A nanobody against a bacterial UPF0235 protein

The surface this nanobody covers on the bacterial UPF0235 protein ENO00_09000 is made of a strand edge, a helix with the loop that follows it, and the short helix and tail at the C-terminus. Hydrophobic side chains lie among exposed backbone groups and a few polar residues.

The target sequence is: MISIKETTDGVVFNIRVLPRSSRCEIAGIQNDALKLKITAPPIEGQANEECIRFLSDALGVKRNRISIIAGRKSKNKSVAVTGLTTKDIESIIPT

The starting nanobody is: QVQLVESGGGSVQAGGSLRLSCAASGVTDSINGMGWFRQAPGKQREFVAAIFSKSGATYYADSVKGRFTITRDNAKNTMYLQMDSLKPEDTAVYYCNAREMLEGGGVQHYWGQGTQVTVSS

Structure prediction before any mutation:
Amino acid sequence: MISIKETTDGVVFNIRVLPRSSRCEIAGIQNDALKLKITAPPIEGQANEECIRFLSDALGVKRNRISIIAGRKSKNKSVAVTGLTTKDIESIIPT
Amino acid sequence: QVQLVESGGGSVQAGGSLRLSCAASGVTDSINGMGWFRQAPGKQREFVAAIFSKSGATYYADSVKGRFTITRDNAKNTMYLQMDSLKPEDTAVYYCNAREMLEGGGVQHYWGQGTQVTVSS
């Protein structure tokens, strides 16, 4: 189960990014973080942009509602999403 | 409005393969993903696999990773589940699912009628 923190206007959760994959994939959950395989190389701007684009697609929200609030240079990142609840996230990404 | 019709279920021996299809109609841009769930008799419905609409990214339950493959043909609005190396514990009714993100938040799920898969030893 991923660890989701509710905020005043959304949720915060952690991801672990695996770059240079052959395709985009949710690879499961590790240490309460959502594990994502992405195709971008491990270059900060490219990897972060692909994570935001993937999460925008998966969660069905515009990209400007998604921000990486910690770990922009790390494979372990914290992501904030406005306008969704914990229940919304769990419904989209069931375990 | 969204309608999902599964096909391809049947009976196979353990180690065999089946391919399920889900034909979708009434799909709009607000549908952000499709997937498969299954329910064995006396058990709760459980997640099997999902594919996200724009990225094509996939997500599998641990119990089926490496054996099942979800794909989508956008031109036909049809989703497939290739099931290889089937085991008796894969026996269940398999349901096609679509997820719609609602304006203002919330998620709406749509379900097909289900197709039976039976794996005998």

All structures and outcomes here come from computed predictions, not from measurements. Numbering runs sequentially along each chain and follows no antibody scheme.

At the start, the binder's CDR2 lies across the target's strand at Ile26 and its helix at Phe54, Asp57 and Ala58. The binder's framework residues Phe37 and Phe47 rest on target Pro94, while CDR3 reaches target Gly60, Asp88, Ser91 and Ile92. Each round mutates the template, meaning the best binder design so far.

Round 1 makes p.Phe52Leu in CDR2, where the ring sits against target Ile26, Phe54 and Ala58. The variant's predicted grip is far looser than before, and the template stays. No reliable pose emerges, but I suspect leucine cannot cover this hydrophobic patch as a broad ring does.

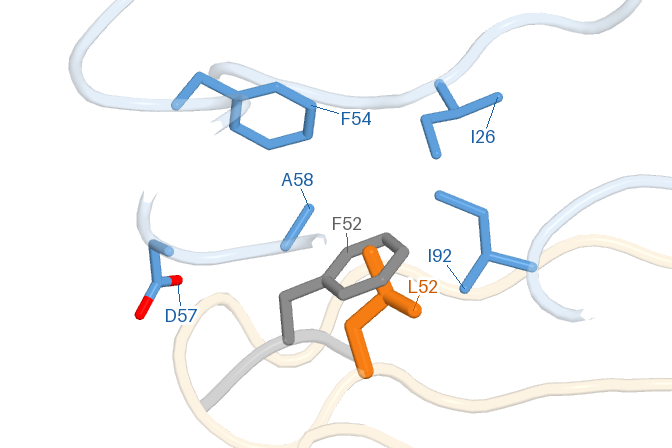
The p.Phe52Leu site, with the old side chain gray, the new one orange, and target residues including Ile26, Phe54 and Ala58 blue. Throughout, dashed lines are the polar contacts of just the one model drawn; the text follows the consensus of the predictions, so the two can differ.

Round 2 tries p.Tyr59Phe in CDR2. The tyrosine lies against target Ile26, Ile93 and Pro94 and hydrogen-bonds to that proline's backbone. The variant loses a great deal of predicted affinity and is dropped. It cannot be placed with confidence, and since only the hydroxyl is gone, that group seems to matter.

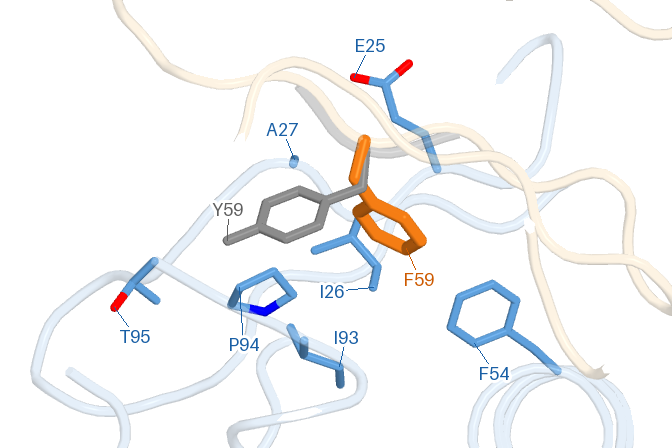
The p.Tyr59Phe variant laid onto the template's pose, near target Ile26, Ile93 and Pro94.

Round 3, p.Phe52Ser, replaces the ring that covers target Ile26, Phe54 and Ala58. Afterwards the binder is predicted to bind far more loosely, so phenylalanine remains. There is no trustworthy pose, but a small polar side chain would presumably leave the patch bare.

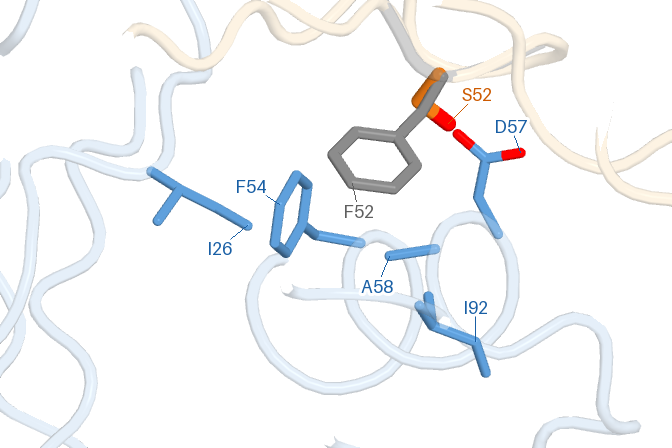
The p.Phe52Ser variant laid onto the template's pose, beside target Ile26, Phe54 and Ala58.

Round 4 moves to CDR3 with p.His109Ile, where histidine hydrogen-bonds to target Ser91. Relative to the template, the modelled interaction is much weaker, and the mutation is discarded. No clear binding mode appears. Isoleucine's side chain cannot form that bond, which may be the cause.

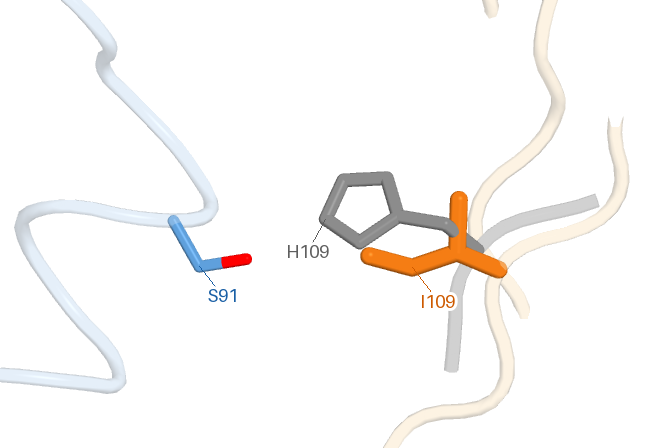
The p.His109Ile variant superposed on the template's pose, next to target Ser91.

Round 5 combines p.Phe52Tyr/p.Ser53Asn in CDR2. The phenylalanine contacts target Ile26, Phe54 and Ala58, while the serine only grazes target Asp57. The pair is expected to strengthen the complex, and it becomes the template.

Tyrosine keeps the ring contacts and adds a hydrogen bond to the backbone of target Ile92, whereas asparagine still just brushes target Asp57. Among other shifts, binder Arg99 gains a bond to the backbone of target Ala58, and binder Tyr59 and Lys65 lose theirs to target Pro94 and Ala27, so the Pro94 bond may not wholly explain round 2. The new tyrosine looks useful, but the two mutations are not tested apart.

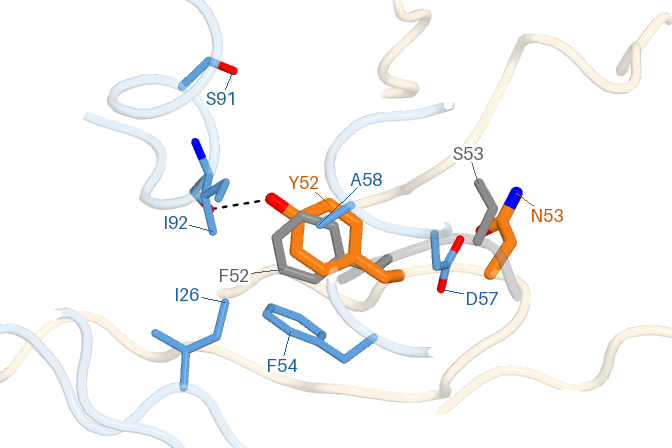
The p.Phe52Tyr/p.Ser53Asn sites with target Ile26, Phe54, Asp57, Ala58 and Ile92.

Round 6 makes p.Tyr59Gly/p.Gly106Lys. The tyrosine rests on target Ile26, Ile93 and Pro94, and the CDR3 glycine bonds through its backbone to target Asp88. With both applied, predicted binding is sharply reduced, and neither is kept. The pose is uncertain, and either removing the ring or crowding the loop could be responsible.

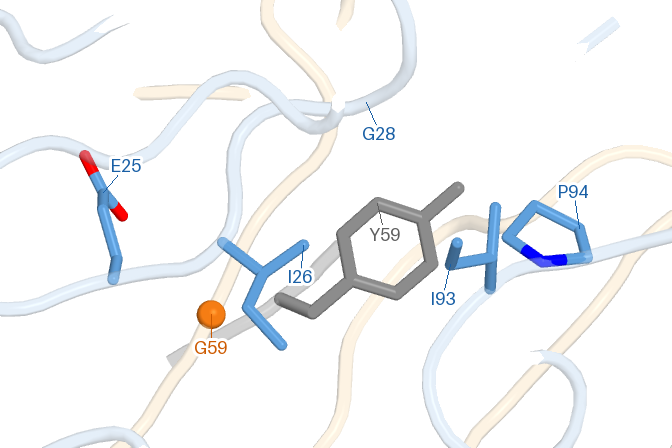
The p.Tyr59Gly site with target Ile26, Ile93 and Pro94.

Round 7 tests p.Asn32Glu/p.Tyr59Ser. The CDR1 asparagine bonds to the backbone of target Asp57 and Ala58, and the tyrosine spans target Ile26, Ile93 and Pro94. The computed grip is far looser, leaving the template unchanged. Without a dependable pose, I can only suggest lost ring packing, perhaps with repulsion between glutamate and target Asp57.

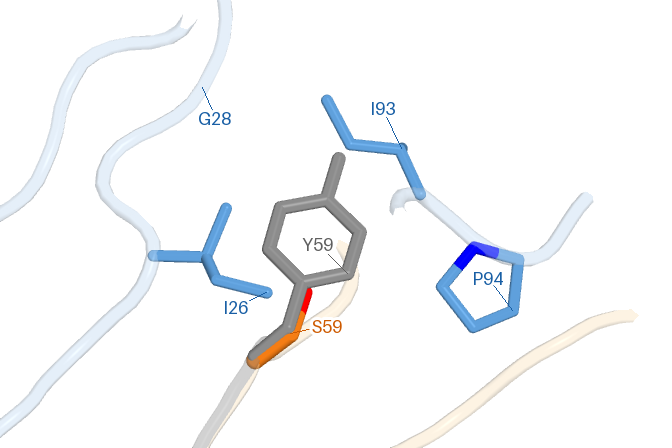
The p.Tyr59Ser site, with the variant laid onto the template's pose, near target Ile26, Ile93 and Pro94.

Round 8 makes p.Tyr59Ser alone, at the same contact with target Ile26, Ile93 and Pro94. This variant also loses much of its predicted affinity and is set aside. Again no pose is convincing. Replacing this tyrosine could therefore account for the previous two rounds, which tell us little about their other mutations.

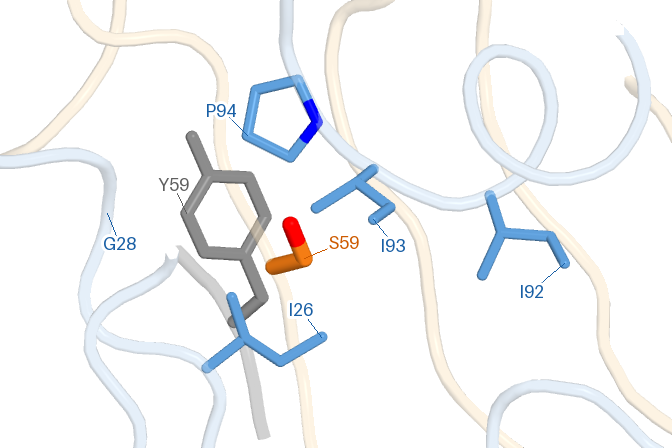
The p.Tyr59Ser site among target Ile26, Ile92, Ile93 and Pro94.

Round 9 is p.Ala57Gly in CDR2, removing a methyl group that touches target Cys24 and Phe54. After this mutation the binder is predicted to bind tighter, and glycine is carried forward. It hardly contacts either residue, but binder Tyr59 and Lys65 recover their bonds to the target backbone, and binder Asn32 meets target Gly60. Binder Tyr52 and Arg99 give up bonds to target Ile92 and Ser91, respectively. Perhaps the smaller, more flexible residue lets CDR2 settle better along the strand.

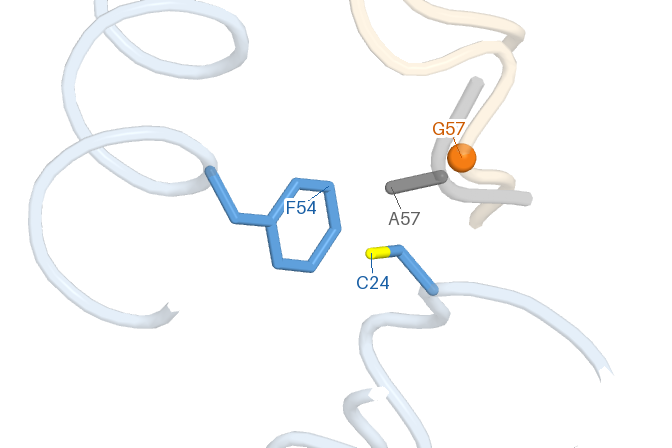
The p.Ala57Gly site with target Cys24 and Phe54.

Round 10 introduces p.Asn32Leu/p.Val107Lys. The asparagine bonds to the backbone of target Asp57 and Ala58 and touches Gly60, while the CDR3 valine sits against target Asp88, Ser91 and Ile92. The modelled interaction is much weaker than the template's, so both are dropped. No secure pose results. Lost hydrogen bonds or a charge beside target Ile92 might each explain it.

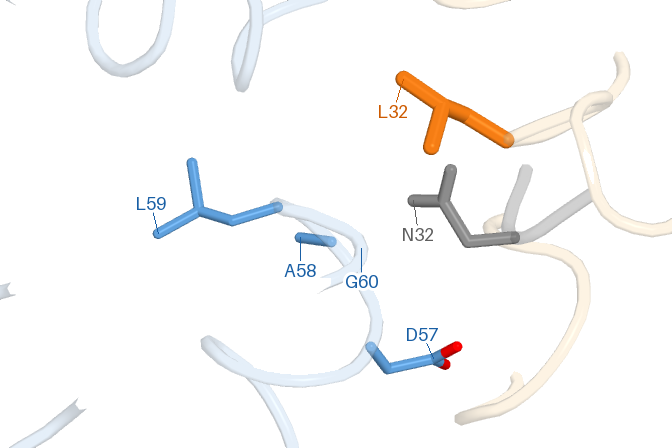
The p.Asn32Leu site with target Asp57, Ala58, Leu59 and Gly60.

Round 11 makes p.Asn53Ser/p.Ser55Thr in CDR2, the first a reversion. The asparagine skims target Asp57, while binder Ser55 touches target Phe54 and bonds to Asp57 through both backbone and side chain. The pair is expected to strengthen the complex and enters the template.

The restored serine now makes a backbone hydrogen bond to target Asp57. Threonine keeps its predecessor's bonds and packs more widely, against target Arg53, Phe54 and Asp57, and binder Tyr52 also reaches that aspartate. Together the mutations seem to fit the loop more closely around the helix, though neither can be credited alone.

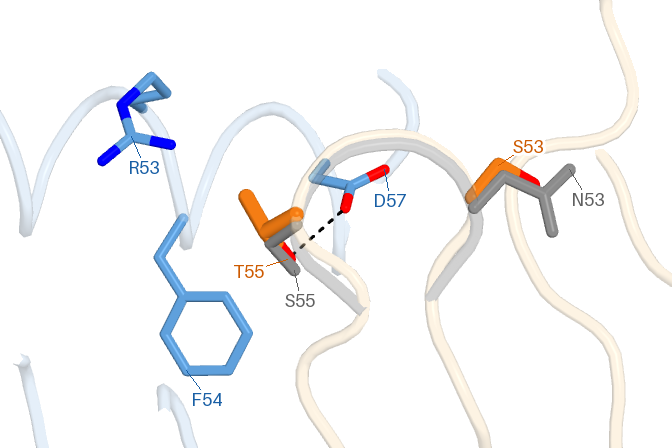
The p.Asn53Ser/p.Ser55Thr sites with target Arg53, Phe54 and Asp57.

Round 12 tries p.Tyr59Asp, where the tyrosine contacts target Ile26, Ile93 and Pro94 and again bonds to the proline's backbone. With aspartate there, computed binding is greatly reduced, and tyrosine stays. The pose is unresolved, but a short, charged side chain is probably a poor partner for these hydrophobic residues.

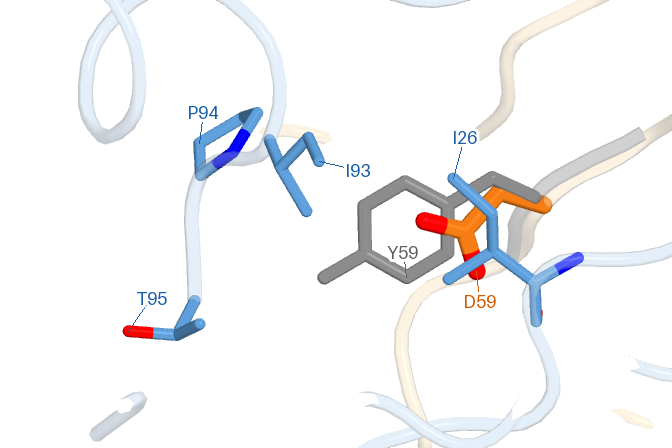
The p.Tyr59Asp variant laid onto the template's pose, by target Ile26, Ile93, Pro94 and Thr95.

Round 13 combines p.Tyr52Gln/p.Thr55Asn. The tyrosine covers target Ile26, Phe54, Asp57 and Ala58, and the threonine lies on target Arg53, Phe54 and Asp57, bonding to the last. The predicted grip is far looser, and the template stands. There is no firm pose to inspect. Loss of the ring would fit rounds 1 and 3, although asparagine may contribute.

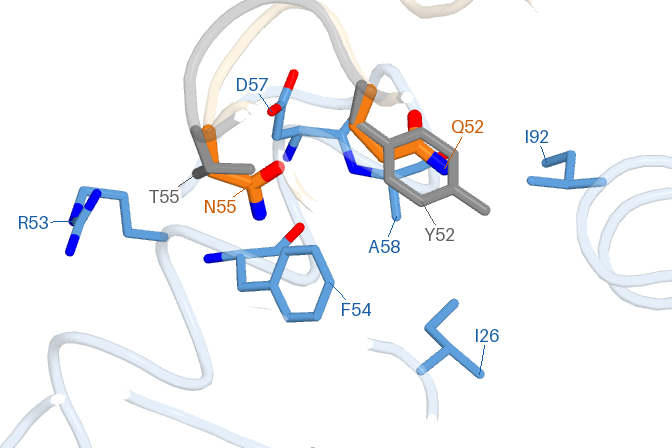
The p.Tyr52Gln/p.Thr55Asn variant superposed on the template's pose, with target Ile26, Arg53, Phe54 and Asp57.

Round 14 makes p.Met101Thr in CDR3, where methionine touches target Gly60, Leu84 and Ile92. The variant gains predicted affinity and becomes the template. Threonine keeps only the Gly60 contact of those, but hydrogen-bonds to the backbone of target Leu59, while binder Arg99 loses a bond to the backbone of target Ile92. I infer that this helix end is better served by a short polar partner than by a long hydrophobic one.

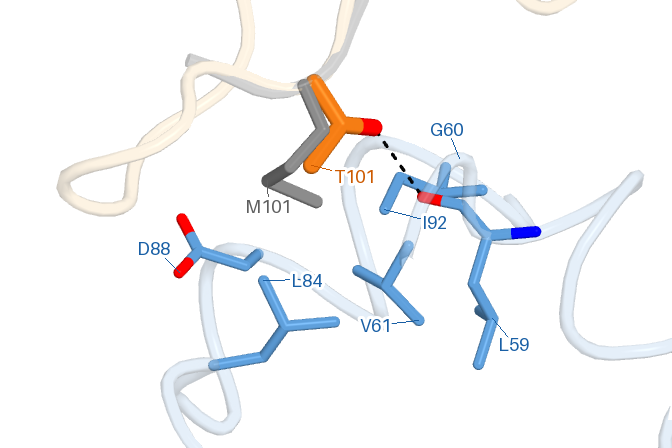
The p.Met101Thr site with target Leu59, Gly60, Leu84 and Ile92.

Round 15 tests p.Tyr52Val/p.Arg99Pro. The tyrosine sits on target Ile26, Phe54, Asp57 and Ala58, and the CDR3 arginine bonds to the backbone of target Ala58 and leans on Ile92. Relative to the template, the computed interaction is far weaker, so neither is retained. No credible pose is found. Valine probably covers too little surface, and proline may also distort CDR3.

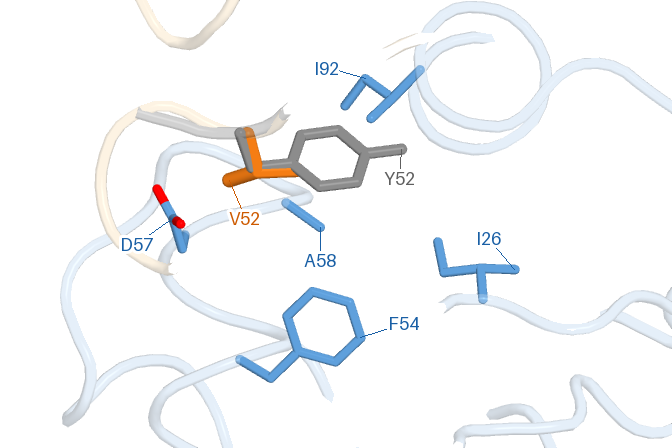
The p.Tyr52Val site, with the variant laid onto the template's pose, near target Ile26, Phe54, Asp57 and Ala58.

Round 16 brings p.Ser53His/p.Tyr59Ile. The serine's backbone bonds to target Asp57, and the tyrosine contacts target Ile26, Ile93 and Pro94, bonding to the proline's backbone. The pair is expected to weaken the complex and is not kept.

Histidine only grazes target Asp57, and isoleucine holds target Ile26 but no longer reaches the tail. Binder Tyr52 regains its bond to target Ile92. Keeping some hydrophobic contact may be why this setback is milder than the others involving binder Tyr59, though the second mutation and the different template blur the comparison.

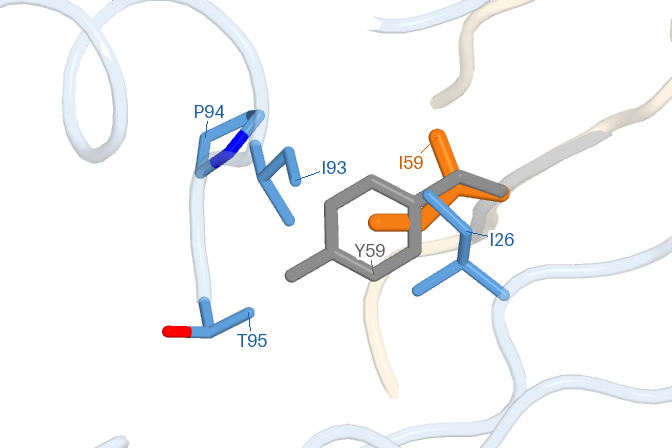
The p.Tyr59Ile site with target Ile26, Ile93, Pro94 and Thr95.

Round 17 is p.Val107Tyr, at a CDR3 valine resting against target Asp88 and Ile92. With it applied, modelled binding is reduced, so valine remains. Tyrosine keeps those contacts, adds target Leu59 and Leu84, and bonds to the Leu59 backbone. However, binder Thr101 loses its own bond to that backbone, and binder His109 loses its bond to target Ser91. The larger ring seems to gain contacts at its neighbours' expense.

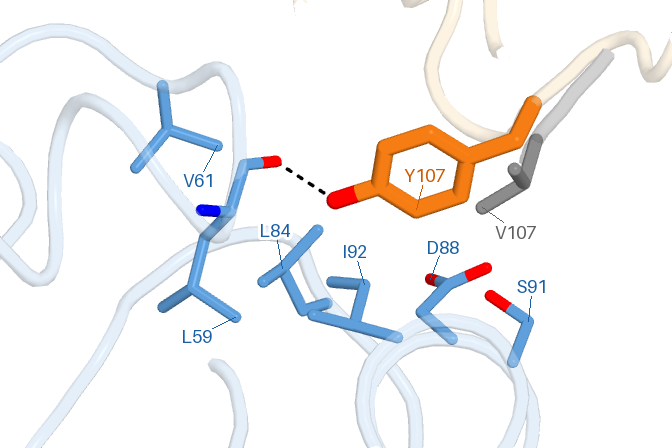
The p.Val107Tyr site with target Leu59, Leu84, Asp88, Ser91 and Ile92.

Round 18 makes p.Tyr52Val alone, replacing the ring over target Ile26, Phe54, Asp57 and Ala58. The predicted grip is much looser, and tyrosine is retained. The variant has no reliable pose, so losing the ring appears sufficient to explain round 15 without the proline.

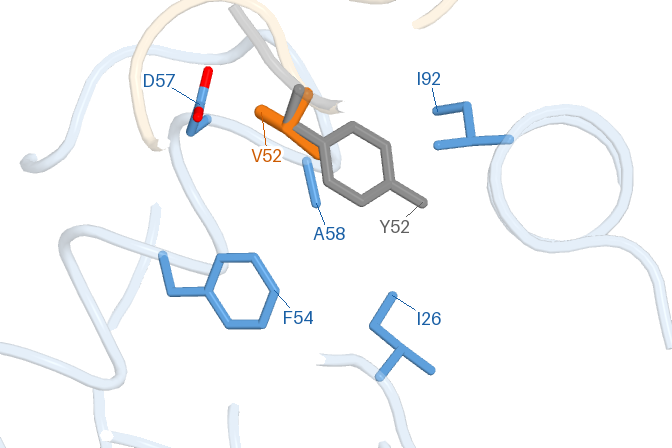
The p.Tyr52Val variant laid onto the template's pose, beside target Ile26, Phe54, Asp57 and Ala58.

Round 19 tries p.Thr101Leu, where threonine bonds to the backbone of target Leu59 and touches Gly60. The variant suffers a large loss of predicted affinity and is discarded. Leucine contacts target Gly60 and Ile92 but makes no hydrogen bond, and binder Tyr52 slips off target Asp57. As with methionine, hydrophobic contact seems a poor substitute for the hydroxyl.

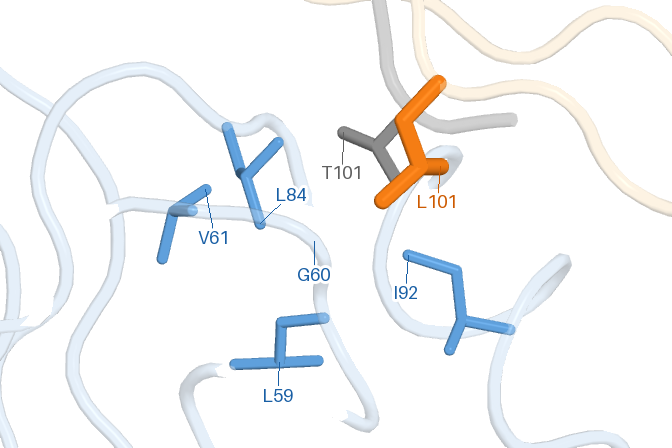
The p.Thr101Leu site with target Leu59, Gly60, Leu84 and Ile92.

The best design overall is the template from round 14, carrying p.Phe52Tyr/p.Ser55Thr/p.Ala57Gly/p.Met101Thr. It is predicted to bind far better than the starting nanobody, and its interface is modelled with confidence.

Its sequence is: QVQLVESGGGSVQAGGSLRLSCAASGVTDSINGMGWFRQAPGKQREFVAAIYSKTGGTYYADSVKGRFTITRDNAKNTMYLQMDSLKPEDTAVYYCNARETLEGGGVQHYWGQGTQVTVSS

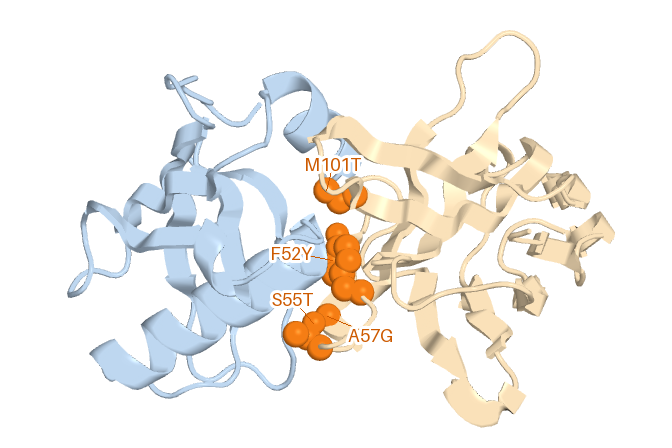
The whole final complex, with the target pale blue, the binder pale orange, and side chains that differ from the start as orange spheres.

For this target, the predictions favor a binder anchored by two aromatic residues in CDR2. Binder position 52 needs a ring over target Ile26, Phe54 and Ala58, with tyrosine in the best design. Binder position 59 favors tyrosine specifically, bridging target Ile26 and the tail at Ile93 and Pro94. Around these, the favored binder has serine at 53 and threonine at 55, tested as a pair, to hold target Asp57, and glycine at 57.

In CDR3, the predictions favor threonine at 101 to bond to the target's backbone, compact valine at 107, and a hydrogen-bonding side chain such as histidine at 109. They argue against removing either anchoring ring or the hydroxyl of binder Tyr59, swapping the polar partners at binder positions 101 and 109 for hydrophobic ones, and adding bulk at 107 that displaces neighbouring hydrogen bonds.